The target is a GDSL esterase/lipase from a flowering plant of the Pentapetalae. Its binding site spans helices and loops, combining a hydrophobic patch with charged and polar side chains.

Target sequence: MLRPQIVLFGDSITQASFNVGGWGGAVANTYGRRADVLIRGYAGFNTTWGLIMLQQLFPLDDPSATPLAGITICFGANDAALVGRFSETKHVPIDEYKENLCKMTQHVKQYSPSVQIVMITPPPIDEAKRLEVLRAGGRKIDVSDRTLEETGKYAKKVVELSKELGLPYIDLWSKMQQVEGWQKKFFYDGVHFTPEGSGFLYKELALAFNQTSISINNMPLEGVTTFLGSSNSP

The starting design is a minibinder of 82 residues: MRRIIEVRLSDDGLIIRVILFEEDDGSRREVAALEIPASSANSEALAEGLRRAYAELGDEPPDEEDIQTFETLAELEASRRR

Structure prediction before any mutation:
Amino acid sequence: MLRPQIVLFGDSITQASFNVGGWGGAVANTYGRRADVLIRGYAGFNTTWGLIMLQQLFPLDDPSATPLAGITICFGANDAALVGRFSETKHVPIDEYKENLCKMTQHVKQYSPSVQIVMITPPPIDEAKRLEVLRAGGRKIDVSDRTLEETGKYAKKVVELSKELGLPYIDLWSKMQQVEGWQKKFFYDGVHFTPEGSGFLYKELALAFNQTSISINNMPLEGVTTFLGSSNSP
Amino acid sequence: MRRIIEVRLSDDGLIIRVILFEEDDGSRREVAALEIPASSANSEALAEGLRRAYAELGDEPPDEEDIQTFETLAELEASRRR
């Protein structure tokens, strides 16, 4: 028997999750010898591009023999890029964003009917820091391409969809803002996580996973049970 | 009015087009396009072509993340024909 997979699917926040102190590495450590944790993060991706990538990663006409036990879906920071500002090509209208996420959940359920999906909202944006960093990098702009308020509308759509579908979710946008000084504590450029920001998400993920079929208690340690023709060995 | 980017593969699978559209009132107009060999989807030729296309439109240049995004989309489009 092949070791099951937990896939972390999203954008740059997910792509960077295996950096030192990153939330993806922490998940992989927690699931050592129980599941292989794979990064599928694509910097700059919105849900339109993500939906296309997802179909390639999990082809319905040629499914992998390796079980997909869980997947996190984290998009929205790019979808919420404002029309009329420098990164508008990343924008996805909010109703299309919700529909794209819905299609993603449908696709992975069709690919692996027993998969546990965990939805993650986009995190809050420190607009002032985002603008400062972009200007320091040479952008000639007066306003951020992302706002706290607009990203929050997208976060609320994730919560809505998750409730409609009965899926566990992490409302990062709301939860991170409950921490005093979250802007500097969790973000180094107004958008991407410090180690503290990653640690916050990891703690939320661990709690959420523990309420599902991919709880550690439900995922046996490879090599504890040995049967003829049954093996969790790599 | 907004701008949309699409990545398309030619019918023979040999050429990738990265196309910039302007969309207004439900219609869209191609305003720039970059063509590269599919074998060069993740290369300096794509990056340089994108910088040139943005400059020709009078836009601020794409950053490193934008270039990586377009490289990823080009590779994805090239691989979907399989």

The binder meets the target through its first strand, its second helix and the loop leading into that helix. All substitutions are in the binder. The structures and binding effects described here come from computation rather than experiment, so they are best read as plausible estimates.

What happens when Q68E puts a negative charge on the second helix?

Result: Predicted binding is about the same, and the starting design stays. Binder Gln68 hydrogen-bonds to target Gln15, and the similarly shaped glutamate does too. Either side chain can accept a hydrogen bond, which may explain the tolerance.

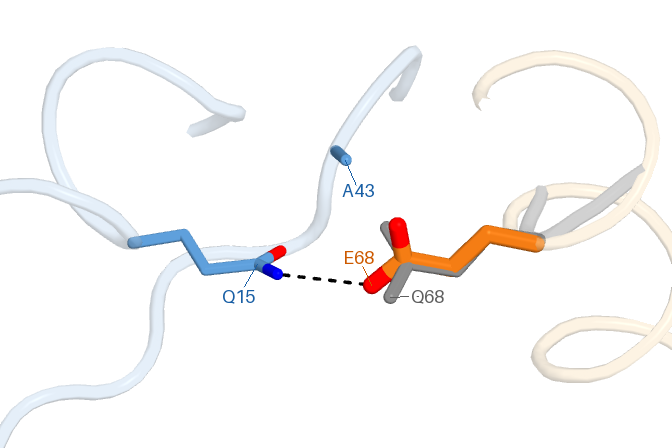
Q68E is shown near target Gln15 and Ala43, with the old side chain gray, the new one orange and the target's residues blue. Only one of the repeated predictions is pictured each time, with dashes for its possible hydrogen bonds; the description keeps to bonds found in a majority of the models.

How do P62Q and D63A in the loop, with L76Y in the second helix, affect binding?

Result: This mutant is predicted to bind far more weakly and cannot be placed reliably on the target. Alanine cannot make binder Asp63's salt bridge to target Arg139, which binder Pro62 only grazes. Tyrosine may also be too bulky where binder Leu76 fits against target Ile52, Met53 and Gln56.

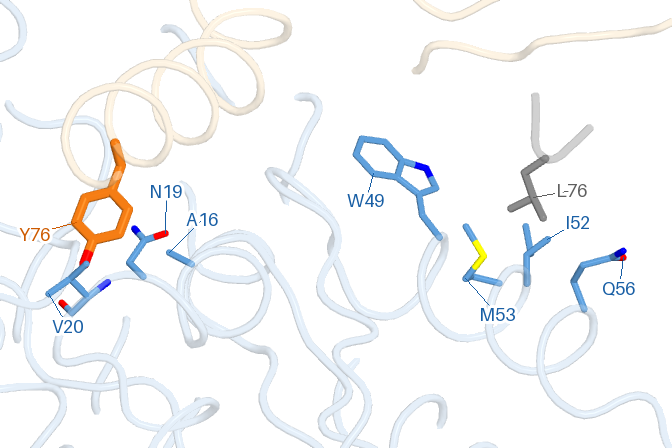
L76Y is laid onto the earlier design's pose, near target Ile52, Met53 and Gln56.

What about R2N and R3S in the first strand, together with T69H in the second helix?

Result: Much weaker binding is predicted, with no dependable pose. In the starting design, Arg2 rests on target Pro93 and Arg3 forms a salt bridge with target Glu88. Binder Thr69 hydrogen-bonds to the backbone of target Ala43 and lies against target Phe45 and Trp49, a niche that may not accommodate a histidine ring.

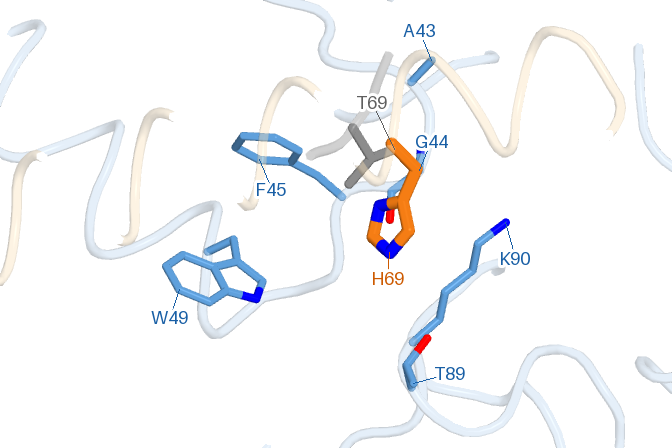
T69H is shown with target Ala43, Gly44, Phe45 and Trp49.

How does the binder fare with P62A in the loop and E65D, T72I and S79D in the second helix?

Result: It is predicted to bind far more weakly, and its placement is uncertain. Binder Glu65 lies along target Ala43 and Gly44 and pairs with target Lys90, which the shorter aspartate may struggle to reach. Binder Thr72 contacts target Phe45, while Pro62 and Ser79 are at the binder's interface margin. No single substitution can be blamed.

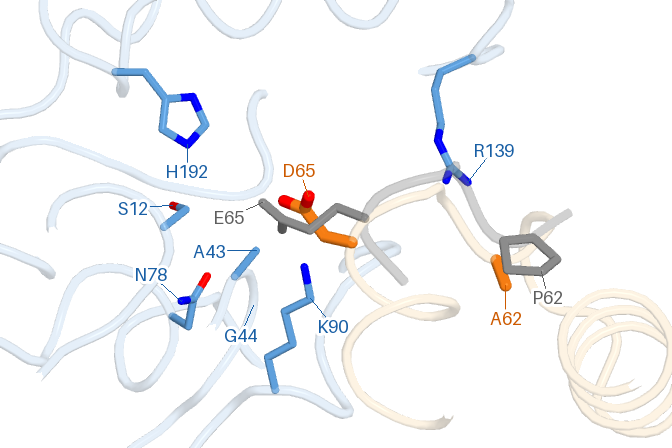
E65D and P62A are shown with target Ala43, Gly44, Lys90 and Arg139.

What follows from P61Y, D63V, D66R and Q68Y, around the start of the second helix?

Result: The prediction is for much weaker binding, without a clear pose. Binder Asp63 and Asp66 originally pair with target Arg139, and Asp66 also with target Lys90, so removing both acids and adding an arginine probably spoils the charge match. Binder Pro61's backbone hydrogen bond to target Arg139 and binder Gln68's bond to target Gln15 may suffer too.

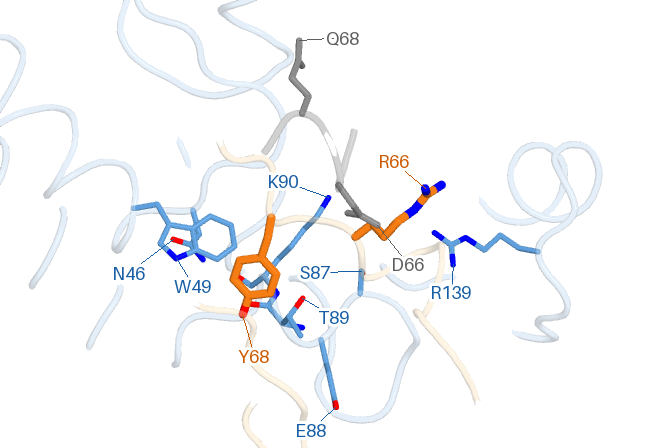
Q68Y and D66R are laid onto the earlier design's pose, with target Trp49, Lys90 and Arg139.

What does adding a hydroxyl to the second helix through F70Y do?

Result: The mutant is predicted to bind more tightly and becomes the best design so far. Binder Phe70 has no consistent target contact, whereas Tyr70 settles against target Trp49, and binder Thr69 gains contact with target Gly44. Fuller packing around the tryptophan's broad ring is a plausible reason.

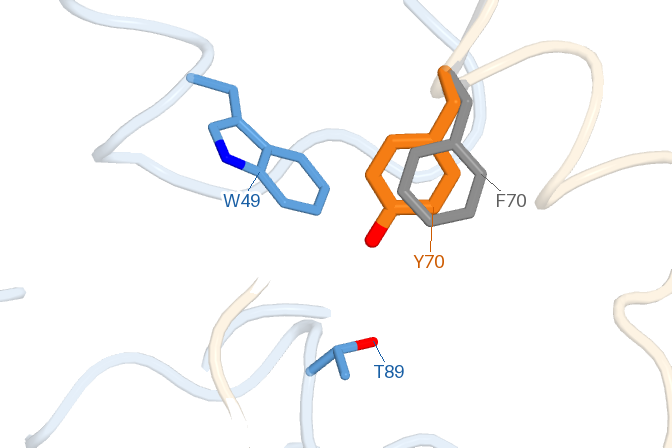
F70Y is shown with target Trp49 and Thr89.

With F70Y carried forward, what is the effect of R2N, E65Q and T69L?

Result: Binding is predicted to be far weaker, and the binder shifts. Its Gln65 loses the glutamate's packing and salt bridge to target Lys90. Its Leu69 still meets target Gly44 and Phe45, but loses target Trp49 and the hydrogen bond to target Ala43, consistent with leucine's lack of a hydroxyl. Binder position 2 moves from target Val83 and Pro93 to Phe86. Target Glu88 loses binder Arg3 and ends up near the like-charged binder Glu23.

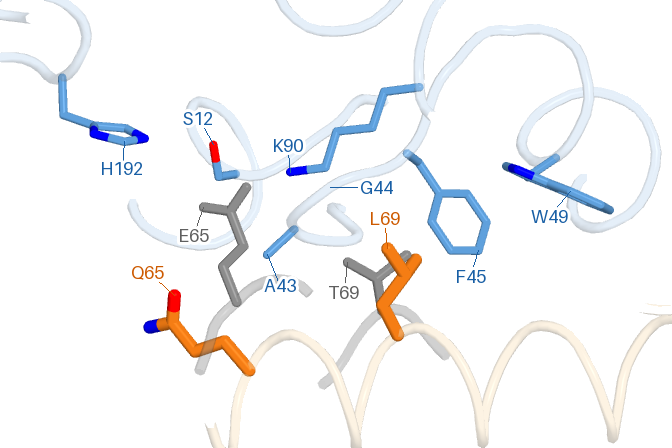
T69L and E65Q are shown with target Ala43, Gly44, Phe45, Trp49 and Lys90.

How do P62D, D66W and Y70I compare with the best design so far?

Result: Together they are predicted to bind much more weakly, leaving no trustworthy pose. Tryptophan cannot replace binder Asp66's salt bridge to target Lys90, and isoleucine lacks the ring that binder Tyr70 sets against target Trp49. Binder Pro62 has little direct contact to lose, though it may stiffen the loop.

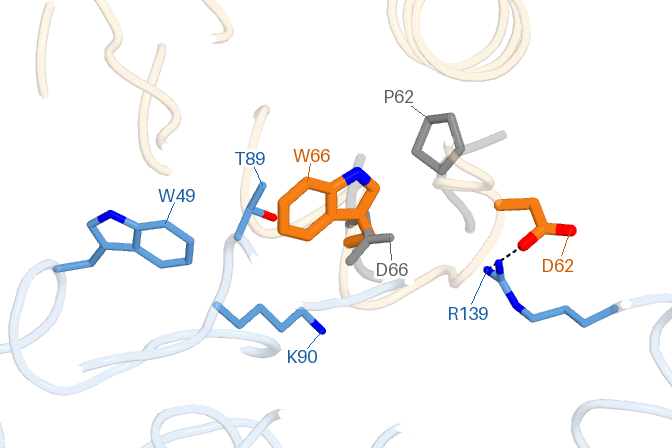
D66W and P62D are shown with target Trp49, Thr89, Lys90 and Arg139.

What happens with R2K, E65D and L76M, which each preserve the side chain's chemical class?

Result: Far weaker binding is predicted, and the pose is unresolved. Binder Arg2 contacts target Val83 and Pro93, binder Glu65 reaches target Lys90, and binder Leu76 fits against target Ile52, Met53 and Gln56. Length and shape evidently may matter as much as class. Both mutants containing E65D fare badly, although neither isolates it.

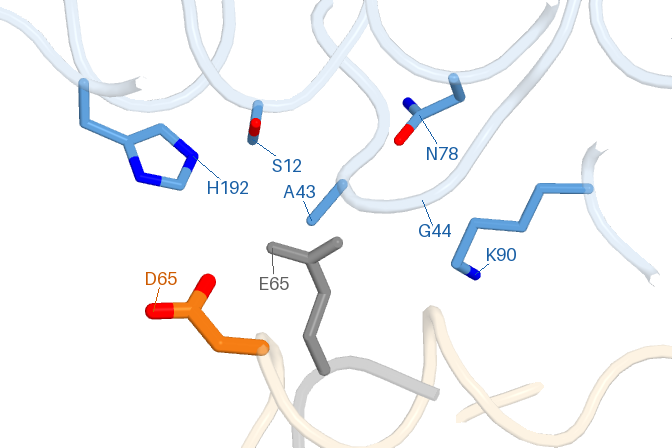
E65D is shown with target Ala43, Gly44 and Lys90.

What comes of I4K in the first strand, with A78I, S79A and R81A near the end of the second helix?

Result: This mutant is predicted to bind more tightly, and all four substitutions are kept. Binder Lys4 brushes target Thr89, where isoleucine had no regular contact, and binder Ala79 grazes target Gln56 as serine did. Binder positions 78 and 81 make no lasting contact before or after, and Thr69 loses its packing against target Gly44. These contacts do not explain the gain.

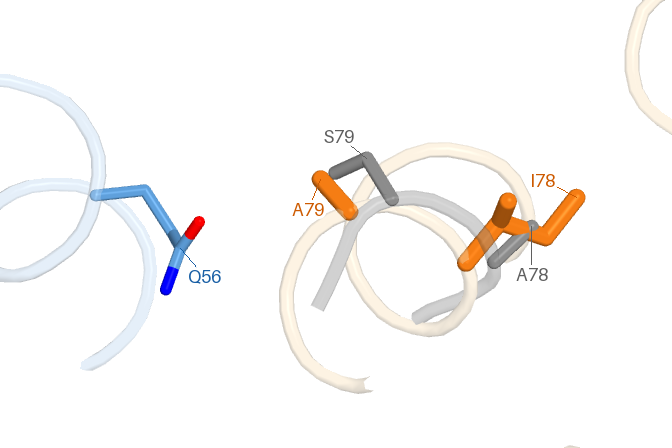
S79A and A78I are shown with target Gln56.

Does L46V, in the first helix, change anything?

Result: The mutant is predicted to bind more weakly and is set aside. Neither leucine nor valine here makes a sustained target contact. Valine is smaller and less suited to helices, so the cost may lie in the binder's own fold.

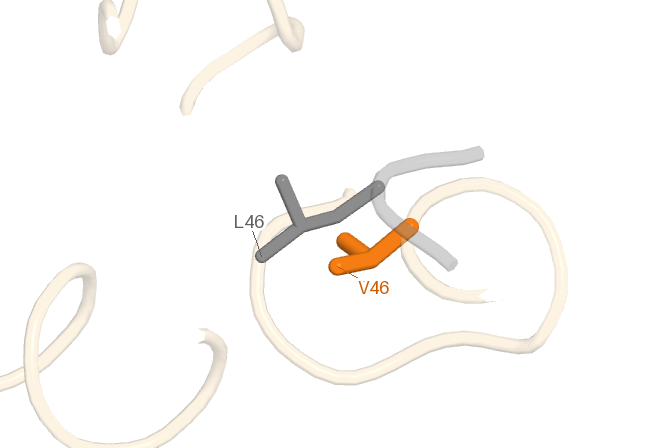
L46V is shown with no target residue close enough to draw.

How does Q68E behave in the best design so far?

Result: Predicted binding is again essentially unchanged, so the binder keeps Gln68. Both side chains hydrogen-bond to target Gln15, suggesting that the extra charge matters little here.

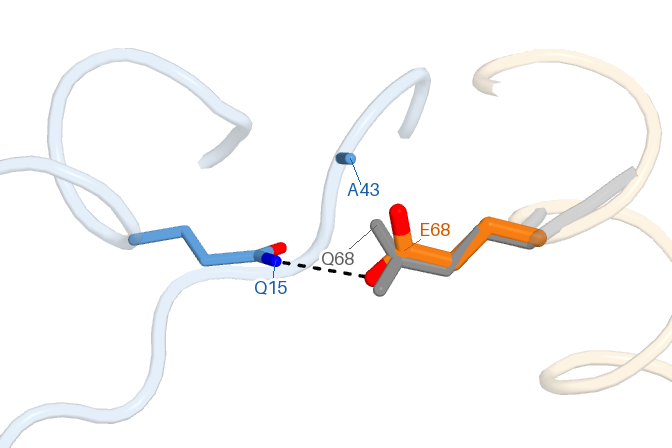
Q68E is shown with target Gln15 and Ala43.

What do R2V, L20Y, D63A and R80D, spread across the binder, do together?

Result: They are predicted to weaken binding greatly, with no reliable placement. Binder Arg2 and Leu20 only skim the target at this stage. The clearer losses are binder Asp63, which pairs with target Arg139, and binder Arg80, whose long side chain lies against target Ile52 and Gln56. Their separate costs are unknown.

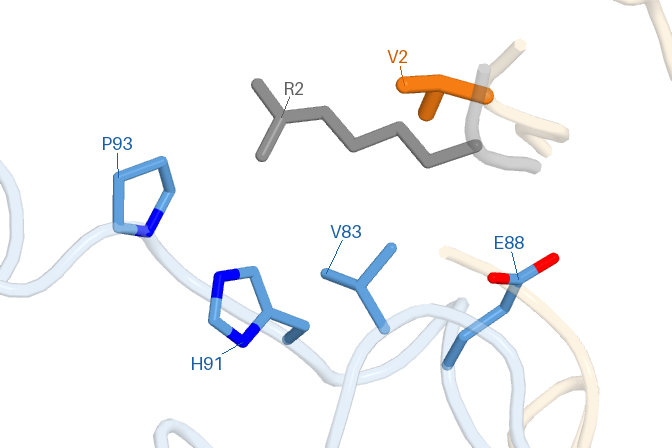
R2V is laid onto the earlier design's pose, near target Val83, Glu88, His91 and Pro93.

What about D24V in the second strand, S43R in a loop and E64D in the second helix?

Result: The mutant is predicted to bind about as tightly and is not carried forward. None of these positions holds a target contact before or after. Binder Gln68 loses its hydrogen bond to target Gln15, which hints that this bond is dispensable.

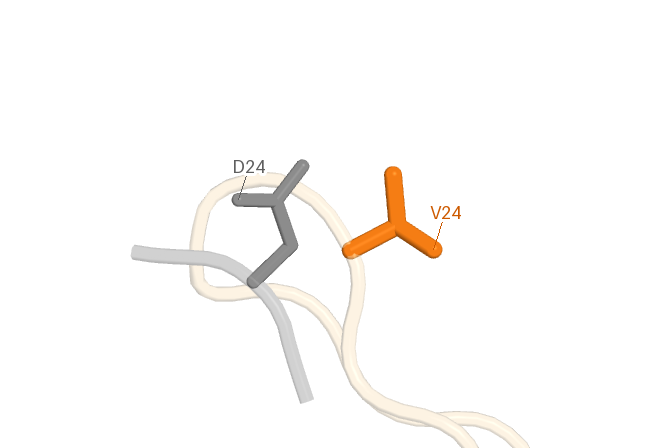
D24V is shown with no target residue near enough to include.

How does the design respond to V7A in the first strand, G49A and A55E in the first helix, and Q68E?

Result: It is predicted to bind far more weakly. The contacts do not account for this: binder Glu68 keeps the bond to target Gln15, and binder Lys4, Pro61 and Thr69 even gain contacts with target His91, Arg139 and Gly44, respectively. Since Q68E alone is neutral, suspicion falls on the other three substitutions, which lie off the interface and may disturb the fold.

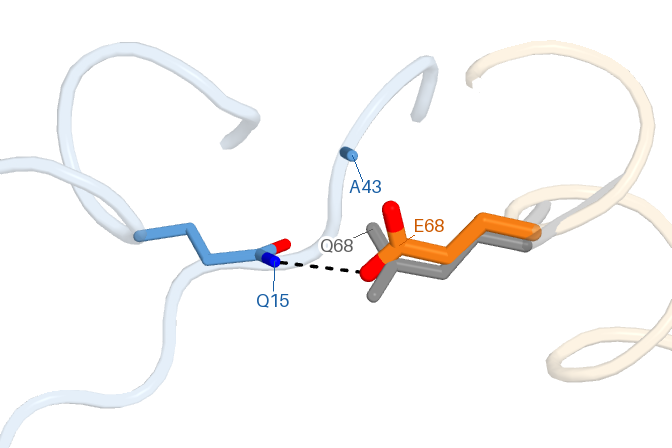
Q68E is shown beside target Gln15 and Ala43.

What is the effect of R2D and V18I in the strands, with Y54K in the first helix?

Result: Tighter binding is predicted, making this the best design so far. Binder Asp2 rests against target Val83, which arginine only skimmed, and binder Lys4 gains a hydrogen bond to the backbone of target His91. Binder positions 18 and 54 remain without stable target contacts. The first strand may be better seated, but the credit belongs to the set.

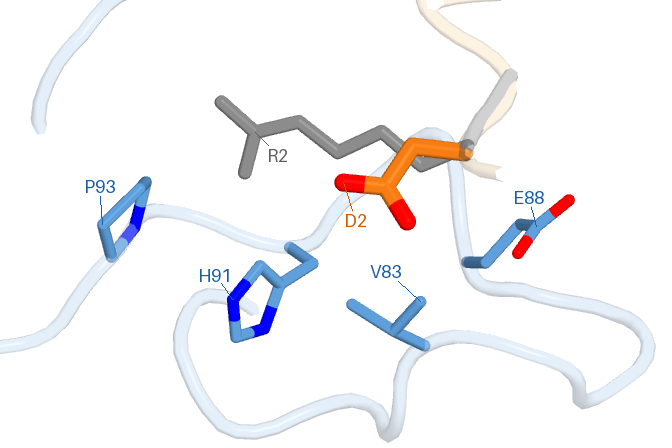
R2D is shown with target Val83, Glu88, His91 and Pro93.

What happens when K4S, L73V and A79L are added to that design?

Result: The mutant is predicted to bind much more weakly, in a shifted pose. Binder Ser4 loses the bond to target His91, and its neighbours Asp2, Arg3 and Ile5 lose their packing against target Val83, Glu88 and Thr89. Binder Leu73 spans target Phe45 and Trp49, but the shorter valine reaches only the tryptophan. New contacts from binder Leu79 to target Gln56 and binder Leu76 to target Phe45 apparently do not compensate.

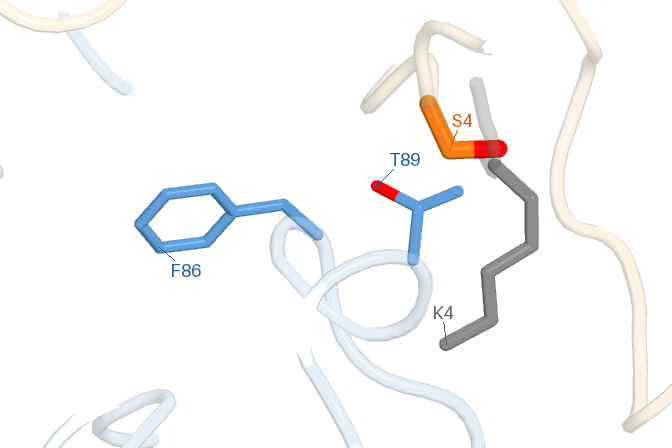
K4S is shown near target Phe86 and Thr89, with the old binder laid onto the new pose.

How does the binder fare with K4L, Q68V, L73V and R80H?

Result: It is predicted to bind far more weakly, with no well-defined pose. Hydrophobic side chains replace binder Lys4 and Gln68, the hydrogen-bond partners of target His91 and Gln15. Shortening binder Leu73 and Arg80 may also loosen packing along target Phe45, Trp49, Ile52 and Gln56.

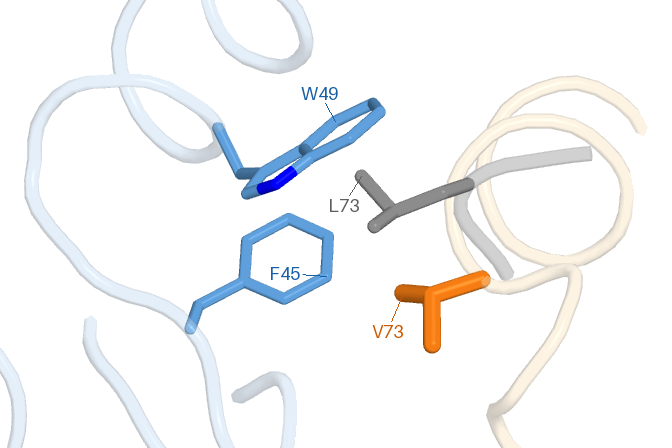
L73V is shown with target Phe45 and Trp49.

The best design overall carries R2D, I4K, V18I, Y54K, F70Y, A78I, S79A and R81A, and is predicted to bind far more tightly than the starting design.

Final sequence: MDRKIEVRLSDDGLIIRIILFEEDDGSRREVAALEIPASSANSEALAEGLRRAKAELGDEPPDEEDIQTYETLAELEIARAR

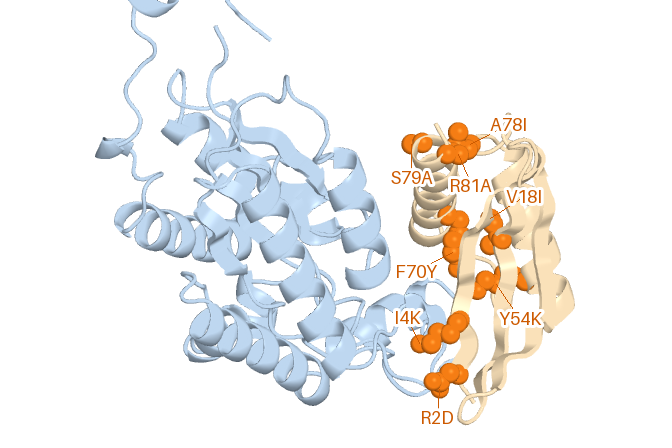
The final complex is shown with the target pale blue, the binder pale orange and the side chains that differ from the start as orange spheres.

The predictions favor a binder helix that covers target Phe45, Trp49, Ile52 and Met53. On the binder, this means leucines at 73 and 76, flanked by Thr72 and the long Arg80, and a compact Thr69 that both packs and hydrogen-bonds to the target backbone. Tyrosine at 70 is the only gain traced to a single substitution; most other preferences are inferred from combined changes.

Beside that patch, the predictions favor binder acids facing target bases: Asp63 for target Arg139, and Glu65 and Asp66 for target Lys90. The binder's Asp2, Arg3, Lys4 and Ile5 add a further foothold on target Val83, Glu88, His91 and Thr89, while its position 68 accepts glutamine or glutamate. The changes to avoid are removing those acids, shortening binder Glu65 or Leu73, and enlarging binder Thr69 or Leu76. Positions off the interface also need care, since L46V alone weakens predicted binding.